User: The target is a bacterial nucleotidyltransferase domain-containing protein.

Target sequence: MVDATVMSAIRAYLDQVREAGIHVSRAVLFGSHARGQGGPDSDIDLVVIAPEFDPRPDRELVRRLWRVRATSDSRIEPIAAGVRQWEREDGSALLELARREGVEVG

Starting minibinder: MTEEEKAIKFIRRVARESKSLEEFKRRFDENVEEAGDINIAYKEFYRFLKSPGGSEANFERLKQ

Predicted starting complex, target first:
């Protein structure tokens, strides 16, 4: 079970990402928190899925994801993925891990 | 070579070529696509800068 405070942090982060102009369609939590094994210092590994990242995310948009965390929760480690990129299963090893083990949030 | 190893190699090279932490951050951002997967490159970049000791010390350690 994912901790309620982690879920709240994720939702606040995604709201700020949306305010920054990224139309978040889905988000997927993976890693230790998704497995119920995260502690208070554990990273929050989060795939952020949005059409602006198709066909592949560019550096300005990825930088924006990282800048938003500075004003929300610094444990969040965002991974940008396009909507079509996520659906095609042609992504990186991190995306495959998130597809296999992740919990949809958000 | 893994995407993480490629990212680390790129980050260290940029750090060595930079005269200041500010220049390092700027050069990293301007050239990050050379690292391979940019998700992994930004993840490794921020992990190095967040390490214990503070950003300036971490930058100096990367230049070794």
């Amino acid at each position: 079970m994912v901790d309620a405070t982690v879920m709240s942090a994720i939702r606040a982060y995604l709201d700020q990402v949306r305010e920054a102009g990224i139309h978040v369609s889905r988000a997927v939590l993976f890693g230790s928190h998704a497995r119920g094994q995260g502690g208070p210092d554990s990273d929050i590994d989060l795939v952020v899925i949005a059409p602006e990242f198709d066909p592949r995310p560019d550096r300005e948009l990825v930088r924006r994801l990282w800048r938003v965390r500075a004003t929300s929760d610094s444990r969040i480690e965002p991974i940008a993925a396009g909507v079509r990129q996520w659906e095609r299963e042609d992504g990186s090893a991190l995306l495959e891990l998130a597809r296999r083990e992740g919990v949809e949030v958000g | 070579m893994t995407e993480e190893e490629k990212a680390i190699k790129f980050i260290r090279r940029v750090a060595r070529e930079s005269k200041s932490l500010e220049e390092f951050k700027r050069r990293f951002d301007e050239n990050v696509e050379e690292a391979g997967d940019i998700n992994i490159a930004y993840k490794e970049f921020y992990r190095f800068l967040k390490s214990p000791g503070g950003s300036e010390a971490n930058f100096e350690r990367l230049k070794q």

Advisor: All structures and binding effects here are computed, not measured, and may be mistaken.

User: What does changing the binder's glutamate 30 to aspartate do?

Advisor: It is predicted to leave binding about the same, so the starting design remains the parent. Glu30, in the second helix, only grazes the target's Arg59. Asp30 makes a backbone hydrogen bond to it, while the binder's Asn39 stops packing on the target's Ala80.

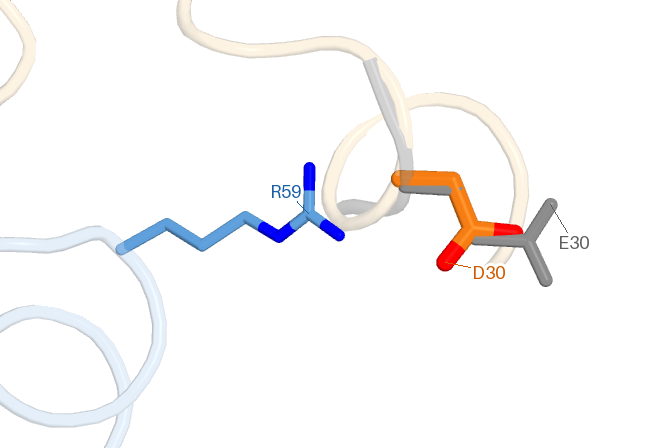
Glutamate 30 to aspartate beside the target's Arg59, with the old side chain in gray, the new in orange and target residues in blue. Each close-up shows one of several predicted models, with close polar atoms joined by dashes; the description keeps to bonds found in a majority of the models.

User: And isoleucine 38 to leucine with phenylalanine 48 to leucine, both in the third helix?

Advisor: This pair is predicted to improve binding and becomes the parent. Leu38 keeps isoleucine's packing on the target's Arg59 and Val62 and also reaches its Asp58. The binder's Glu33 trades its salt bridge with Arg59 for packing. Leucine branches farther from the backbone, which may suit this patch. Position 48 has no lasting target contact either way, but could matter through the fold, so the credit cannot be divided.

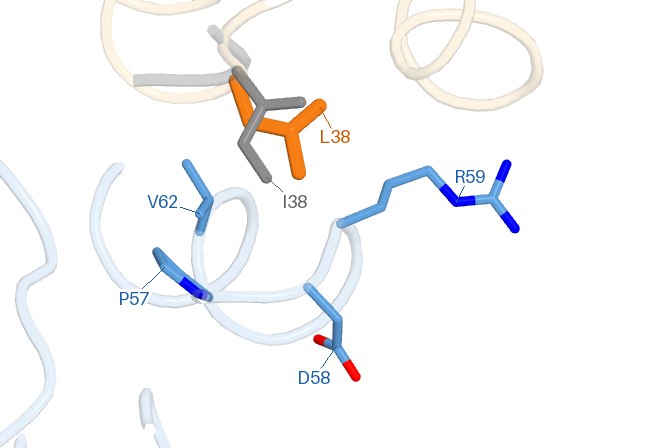
Isoleucine 38 to leucine, with the target's Pro57, Asp58, Arg59 and Val62.

User: What about aspartate 29 to glutamine, asparagine 39 to phenylalanine and tyrosine 42 to aspartate?

Advisor: The variant is far less likely to bind, by the model, and has no reliable placement. In the parent, Asp29 contacts the target's Arg59 and Arg63, Asn39 hydrogen-bonds to the backbone of its Ala80, and Tyr42 lies against its Val62, Arg63 and Trp66. Phenylalanine cannot make that hydrogen bond, and aspartate puts a small charged group where a ring packed. Either could be costly.

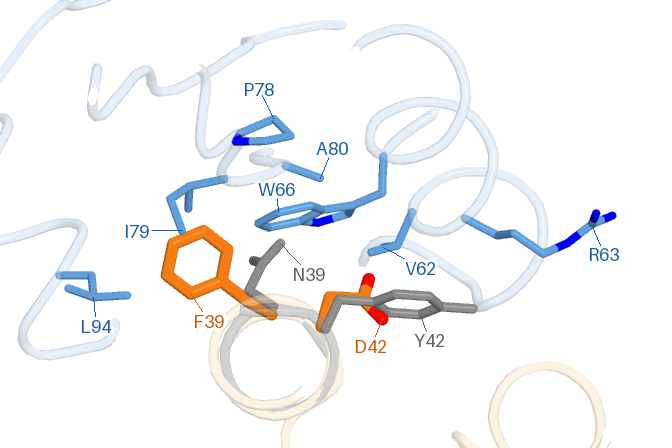
Asparagine 39 to phenylalanine and tyrosine 42 to aspartate, overlaid on the parent's pose, near the target's Val62, Trp66 and Ala80.

User: Suppose glutamate 30 and valine 32 both go to leucine.

Advisor: That is predicted to impair binding, and the parent stays. Position 30 keeps the backbone hydrogen bond to the target's Arg59 that it has in this parent, and Leu32 packs on that arginine as valine did. The binder's Glu33 loses its packing there, perhaps because the new side chains disturb the fit.

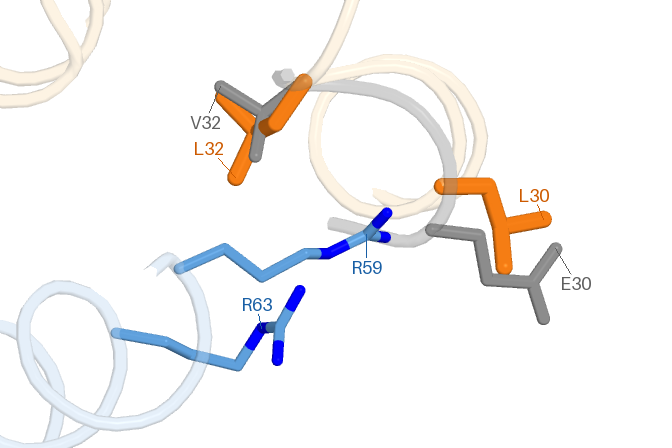
Glutamate 30 and valine 32 to leucine, with the target's Arg59 and Arg63.

User: How about leucine 38 to alanine, tyrosine 42 to tryptophan and lysine 43 to leucine?

Advisor: Together they are predicted to impair binding severely, leaving no dependable pose. Alanine has little of Leu38's reach toward the target's Asp58, Arg59 and Val62, and tryptophan needs more room than Tyr42. Leucine cannot replace Lys43's salt bridges with the target's Asp45 and Glu77. Any of these could be responsible.

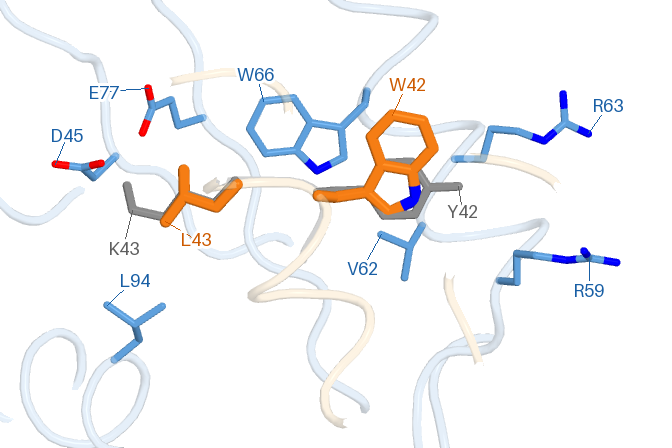
Tyrosine 42 to tryptophan and lysine 43 to leucine, overlaid on the parent's pose, near the target's Asp45, Trp66 and Glu77.

User: What does valine 32 to glutamine do alone?

Advisor: By the model, it makes the design less likely to bind. Gln32 still packs on the target's Arg59, and the binder's Ile40 gains contact with the target's Leu94, but Glu30's backbone hydrogen bond to Arg59 disappears. Since the variant with leucine here also fares worse, a compact side chain may fit best.

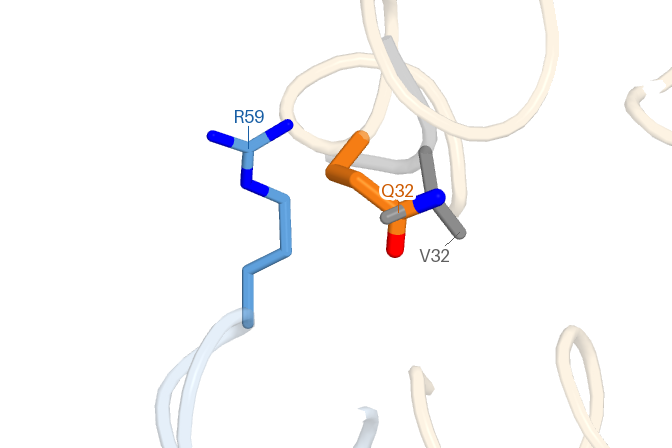
Valine 32 to glutamine beside the target's Arg59.

User: And aspartate 29 to alanine with lysine 50 to isoleucine?

Advisor: The combination is predicted to impair binding and is dropped. Asp29 has a backbone hydrogen bond to the target's Arg59 and packs on its Arg63, whereas Ala29 only brushes them. Lys50, in the third helix, forms salt bridges with the target's Asp43 and Glu77, despite the like charge of its Arg69 nearby. Uncharged Ile50 holds no contact. This trial alone cannot separate the two effects.

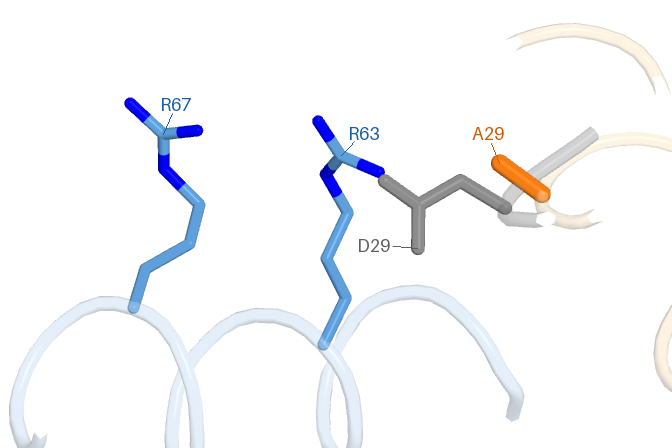
Aspartate 29 to alanine, with the target's Arg63 and Arg67.

User: What about glutamate 30 to glutamine?

Advisor: Predicted binding is essentially unchanged, and the parent is kept. Both residues make the backbone hydrogen bond to the target's Arg59, so the negative charge at this position appears dispensable.

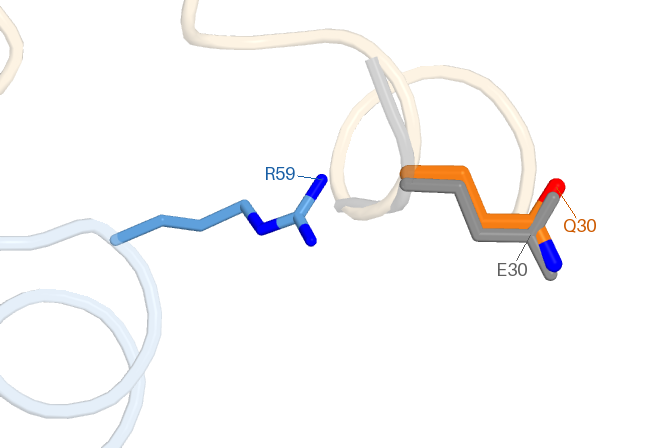
Glutamate 30 to glutamine beside the target's Arg59.

User: And asparagine 39 to lysine?

Advisor: This change alone makes the design far less likely to bind, by the model, with no trustworthy pose. Asn39 packs on the target's Ile79 and Ala80, in a strand, and hydrogen-bonds to the Ala80 backbone. A short amide suits an exposed strand edge, and a long, charged lysine probably cannot reproduce that close fit.

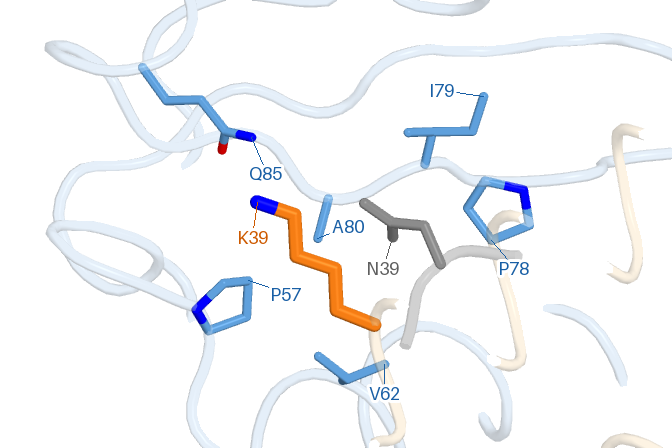
Asparagine 39 to lysine, near the target's Pro78, Ile79 and Ala80.

User: What happens with aspartate 29 to glycine and leucine 38 to arginine?

Advisor: They are predicted to impair binding greatly, and no convincing complex emerges. Glycine removes the side chain that rests on the target's Arg63 and may loosen the second helix. Arginine replaces leucine's nonpolar packing on the target's Val62 with a positive charge close to its Arg59. Both are plausible causes.

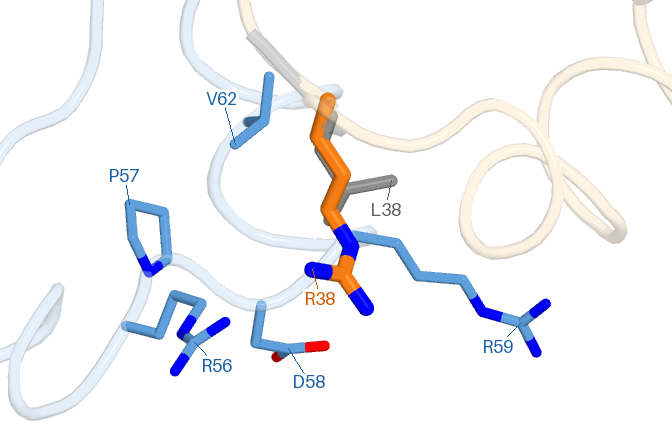
Leucine 38 to arginine, near the target's Asp58, Arg59 and Val62.

User: How about glutamate 30 to proline and leucine 38 to glutamate?

Advisor: The model makes this variant much less likely to bind and cannot place it with confidence. Proline tends to break helices, which could disturb position 30's backbone bond to the target's Arg59. Glu38 might pair with that arginine, but it also brings charge to where leucine packs against the target's Asp58 and Val62.

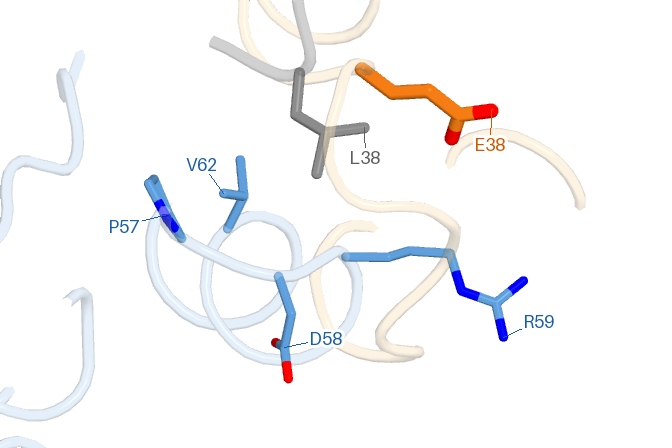
Leucine 38 to glutamate, overlaid on the parent's pose, near the target's Asp58, Arg59 and Val62.

User: And lysine 43 to histidine with tyrosine 46 to leucine?

Advisor: These are predicted to impair binding sharply, without a settled pose. Both parent residues pack on the target's Trp66, and Lys43 also pairs with its Asp45 and Glu77. Histidine is shorter and mostly neutral, while leucine lacks tyrosine's flat ring, so ionic and aromatic contacts may be lost together.

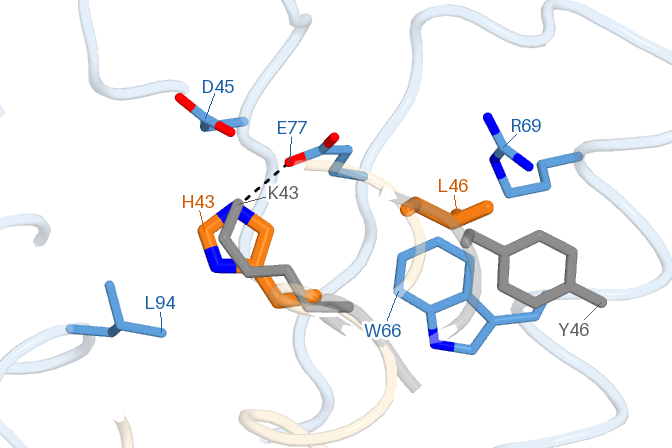
Lysine 43 to histidine and tyrosine 46 to leucine, near the target's Asp45, Trp66 and Glu77.

User: What about aspartate 29 to alanine by itself?

Advisor: It is predicted to improve binding, and this design becomes the parent. Ala29 still packs on the target's Arg63, though its backbone bond to Arg59 goes, as does the packing of the binder's Lys43 on the target's Trp66. The contacts do not explain the gain, but alanine's preference for helices might. The result also points to lysine 50 to isoleucine as the harmful change in the earlier pair.

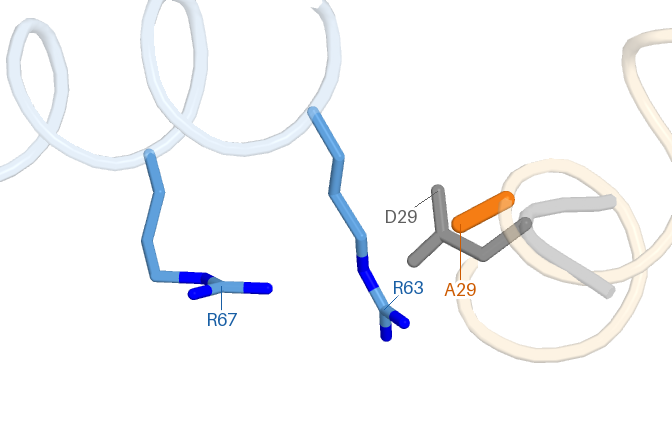
Aspartate 29 to alanine, with the target's Arg63 and Arg67.

User: Suppose glutamate 30 goes to valine, leucine 38 to tyrosine and tyrosine 46 to phenylalanine.

Advisor: That design is far less likely to bind, by the model. Val30 keeps the backbone bond to the target's Arg59. Tyr38 touches the target's Asp58 and Val62, as leucine does in this parent, plus Arg59. Phe46 stays on the target's Trp66 and adds its Arg69. Contacts therefore do not account for the loss, and a wider footprint need not mean a better fit.

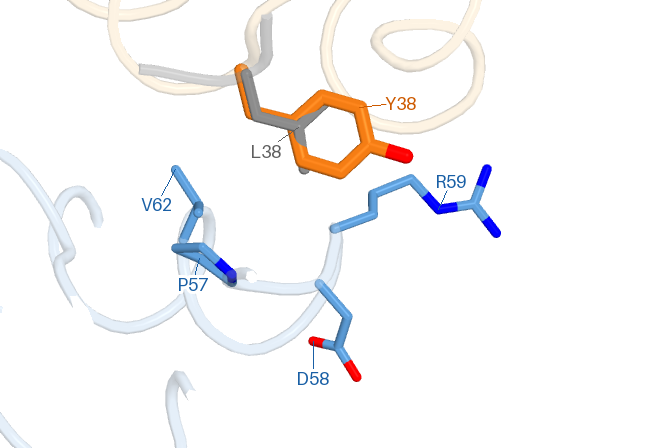
Leucine 38 to tyrosine, with the target's Pro57, Asp58, Arg59 and Val62.

User: What about aspartate 37 to asparagine, lysine 43 to arginine and glutamate 44 to threonine?

Advisor: The set is predicted to improve binding and is carried forward as the parent. Arg43 retains lysine's salt bridges with the target's Asp45 and Glu77 and adds packing on its Leu94. The binder's Ile40 also reaches Leu94, and its Arg47 gains salt bridges with the target's Asp43 and Asp45.

Asn37, in a loop, just brushes the target's Ser92, where aspartate had no stable contact, and position 44 has none before or after. Removing these negative charges may ease the approach to the acidic patch, but no change is isolated.

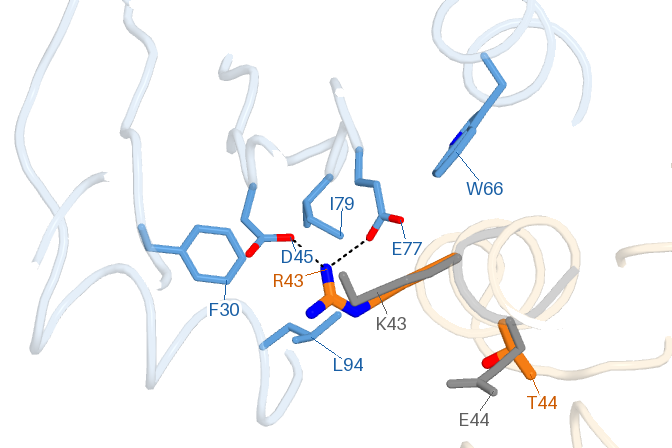
Lysine 43 to arginine and glutamate 44 to threonine, near the target's Asp45, Glu77 and Leu94.

User: And leucine 38 back to isoleucine?

Advisor: The reversal is predicted to impair binding heavily. The binder takes a different pose, in which Ile38 merely skims the target's Arg56 in place of leucine's packing on Asp58 and Val62. Side-chain shape seems to matter here even at equal size. The starting design accommodates isoleucine at this patch, so the penalty probably depends on the other changes now present.

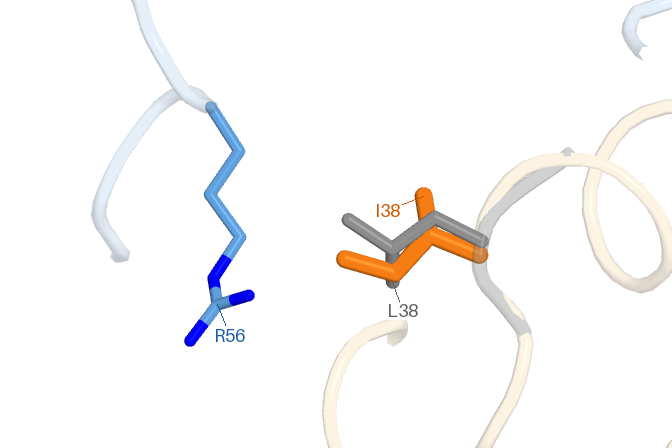
Leucine 38 to isoleucine near the target's Arg56, with the parent overlaid on the new pose.

User: How about alanine 29 to aspartate, leucine 38 to valine and isoleucine 40 to valine?

Advisor: By the model, this variant is less likely to bind. Asp29 keeps the packing on the target's Arg63 and adds a salt bridge with its Arg67. However, Val38 holds the target's Val62 without reaching Asp58, Val40 nearly loses the target's Leu94, and the binder's Glu30 loses its backbone bond to Arg59. The new ion pair apparently cannot make up for these losses.

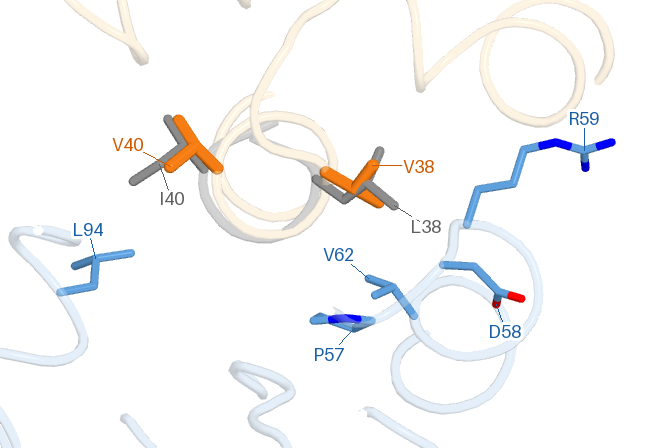
Leucine 38 and isoleucine 40 to valine, near the target's Asp58, Val62 and Leu94.

User: What of leucine 38 to tryptophan, tyrosine 42 to tryptophan and lysine 50 to arginine?

Advisor: They are predicted to impair binding greatly, and the pose shifts. Trp38 leaves the target's Asp58 and Val62 for its Arg56, Ile79 and Leu95. Trp42 abandons the target's Val62, Arg63 and Trp66 for Ile79 and Leu94. Arg50 pairs with the target's Asp43 and Asp45, where lysine paired with Asp43 and Glu77. The large rings may simply not fit the original arrangement.

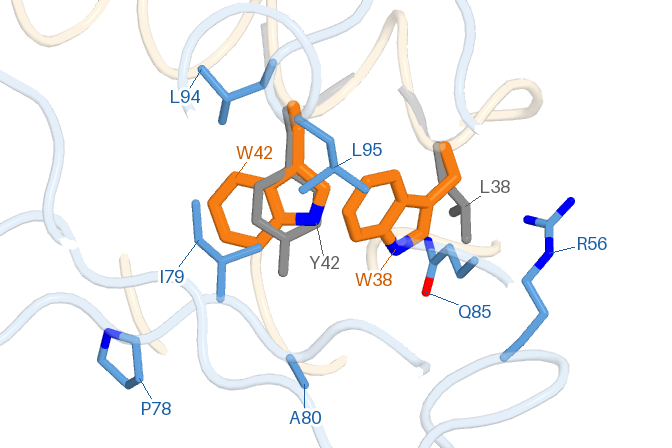
Leucine 38 and tyrosine 42 to tryptophan near the target's Arg56, Ile79 and Leu94, with the parent overlaid on the new pose.

User: And valine 32 to tyrosine with glutamate 33 to aspartate?

Advisor: The pair makes the design much less likely to bind, by the model, so the parent stands. Val32 and Glu33 both pack on the target's Arg59. In the variant's altered pose, Tyr32 hydrogen-bonds to the backbone of the target's Pro57 and packs on its Val62, while Asp33 forms a salt bridge with Arg59. Tyrosine's bulk may displace the binder, consistent with the other larger residues tried at 32.

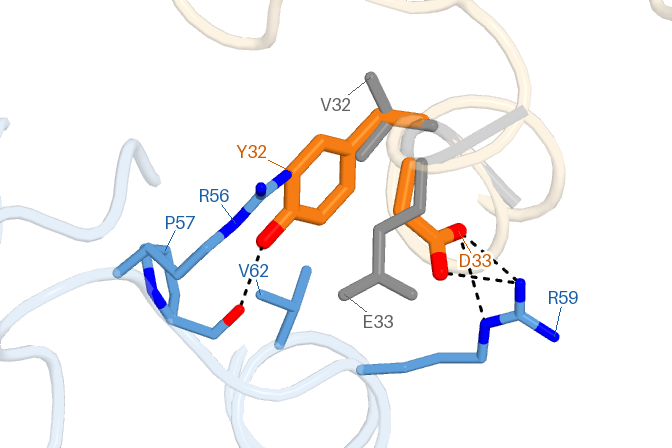
Valine 32 to tyrosine and glutamate 33 to aspartate near the target's Pro57, Arg59 and Val62, with the parent overlaid on the new pose.

User: Which design is best overall?

Advisor: The current parent, which carries Ala29, Asn37, Leu38, Arg43, Thr44 and Leu48. It has a confidently modelled interface and is far more likely to bind than the starting design, by the model.

Final sequence: MTEEEKAIKFIRRVARESKSLEEFKRRFAENVEEAGNLNIAYRTFYRLLKSPGGSEANFERLKQ

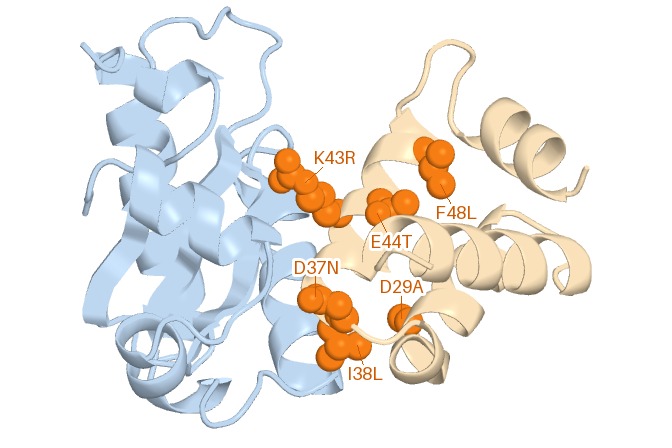
The final complex, with the target in pale blue, the binder in pale orange and side chains that differ from the start as orange spheres.

User: What does this target want from a binder?

Advisor: The predictions favor a third helix that joins close packing with positive charge. They prefer leucine at 38 against the target's Asp58 and Val62, and asparagine at 39 for the backbone of its Ala80. The best design also rests Ile40 on the target's Leu94 and Tyr42 and Tyr46 on its Trp66, though those positions change only in combinations. The binder's Arg43, Arg47 and Lys50 meet the acidic patch formed by the target's Asp43, Asp45 and Glu77.

In the second helix, they favor small side chains: Ala29 against the target's Arg63, and Val32, alongside Glu33, against its Arg59. Position 30 tolerates aspartate or glutamine.

They disfavor lysine at 39, larger residues at 32 and removing the positive charge at 43 or 50. Every variant that replaces Leu38 or Tyr42 also fares worse, mostly with other changes present. Extra contacts are a poor guide here when they come at the cost of the original pose.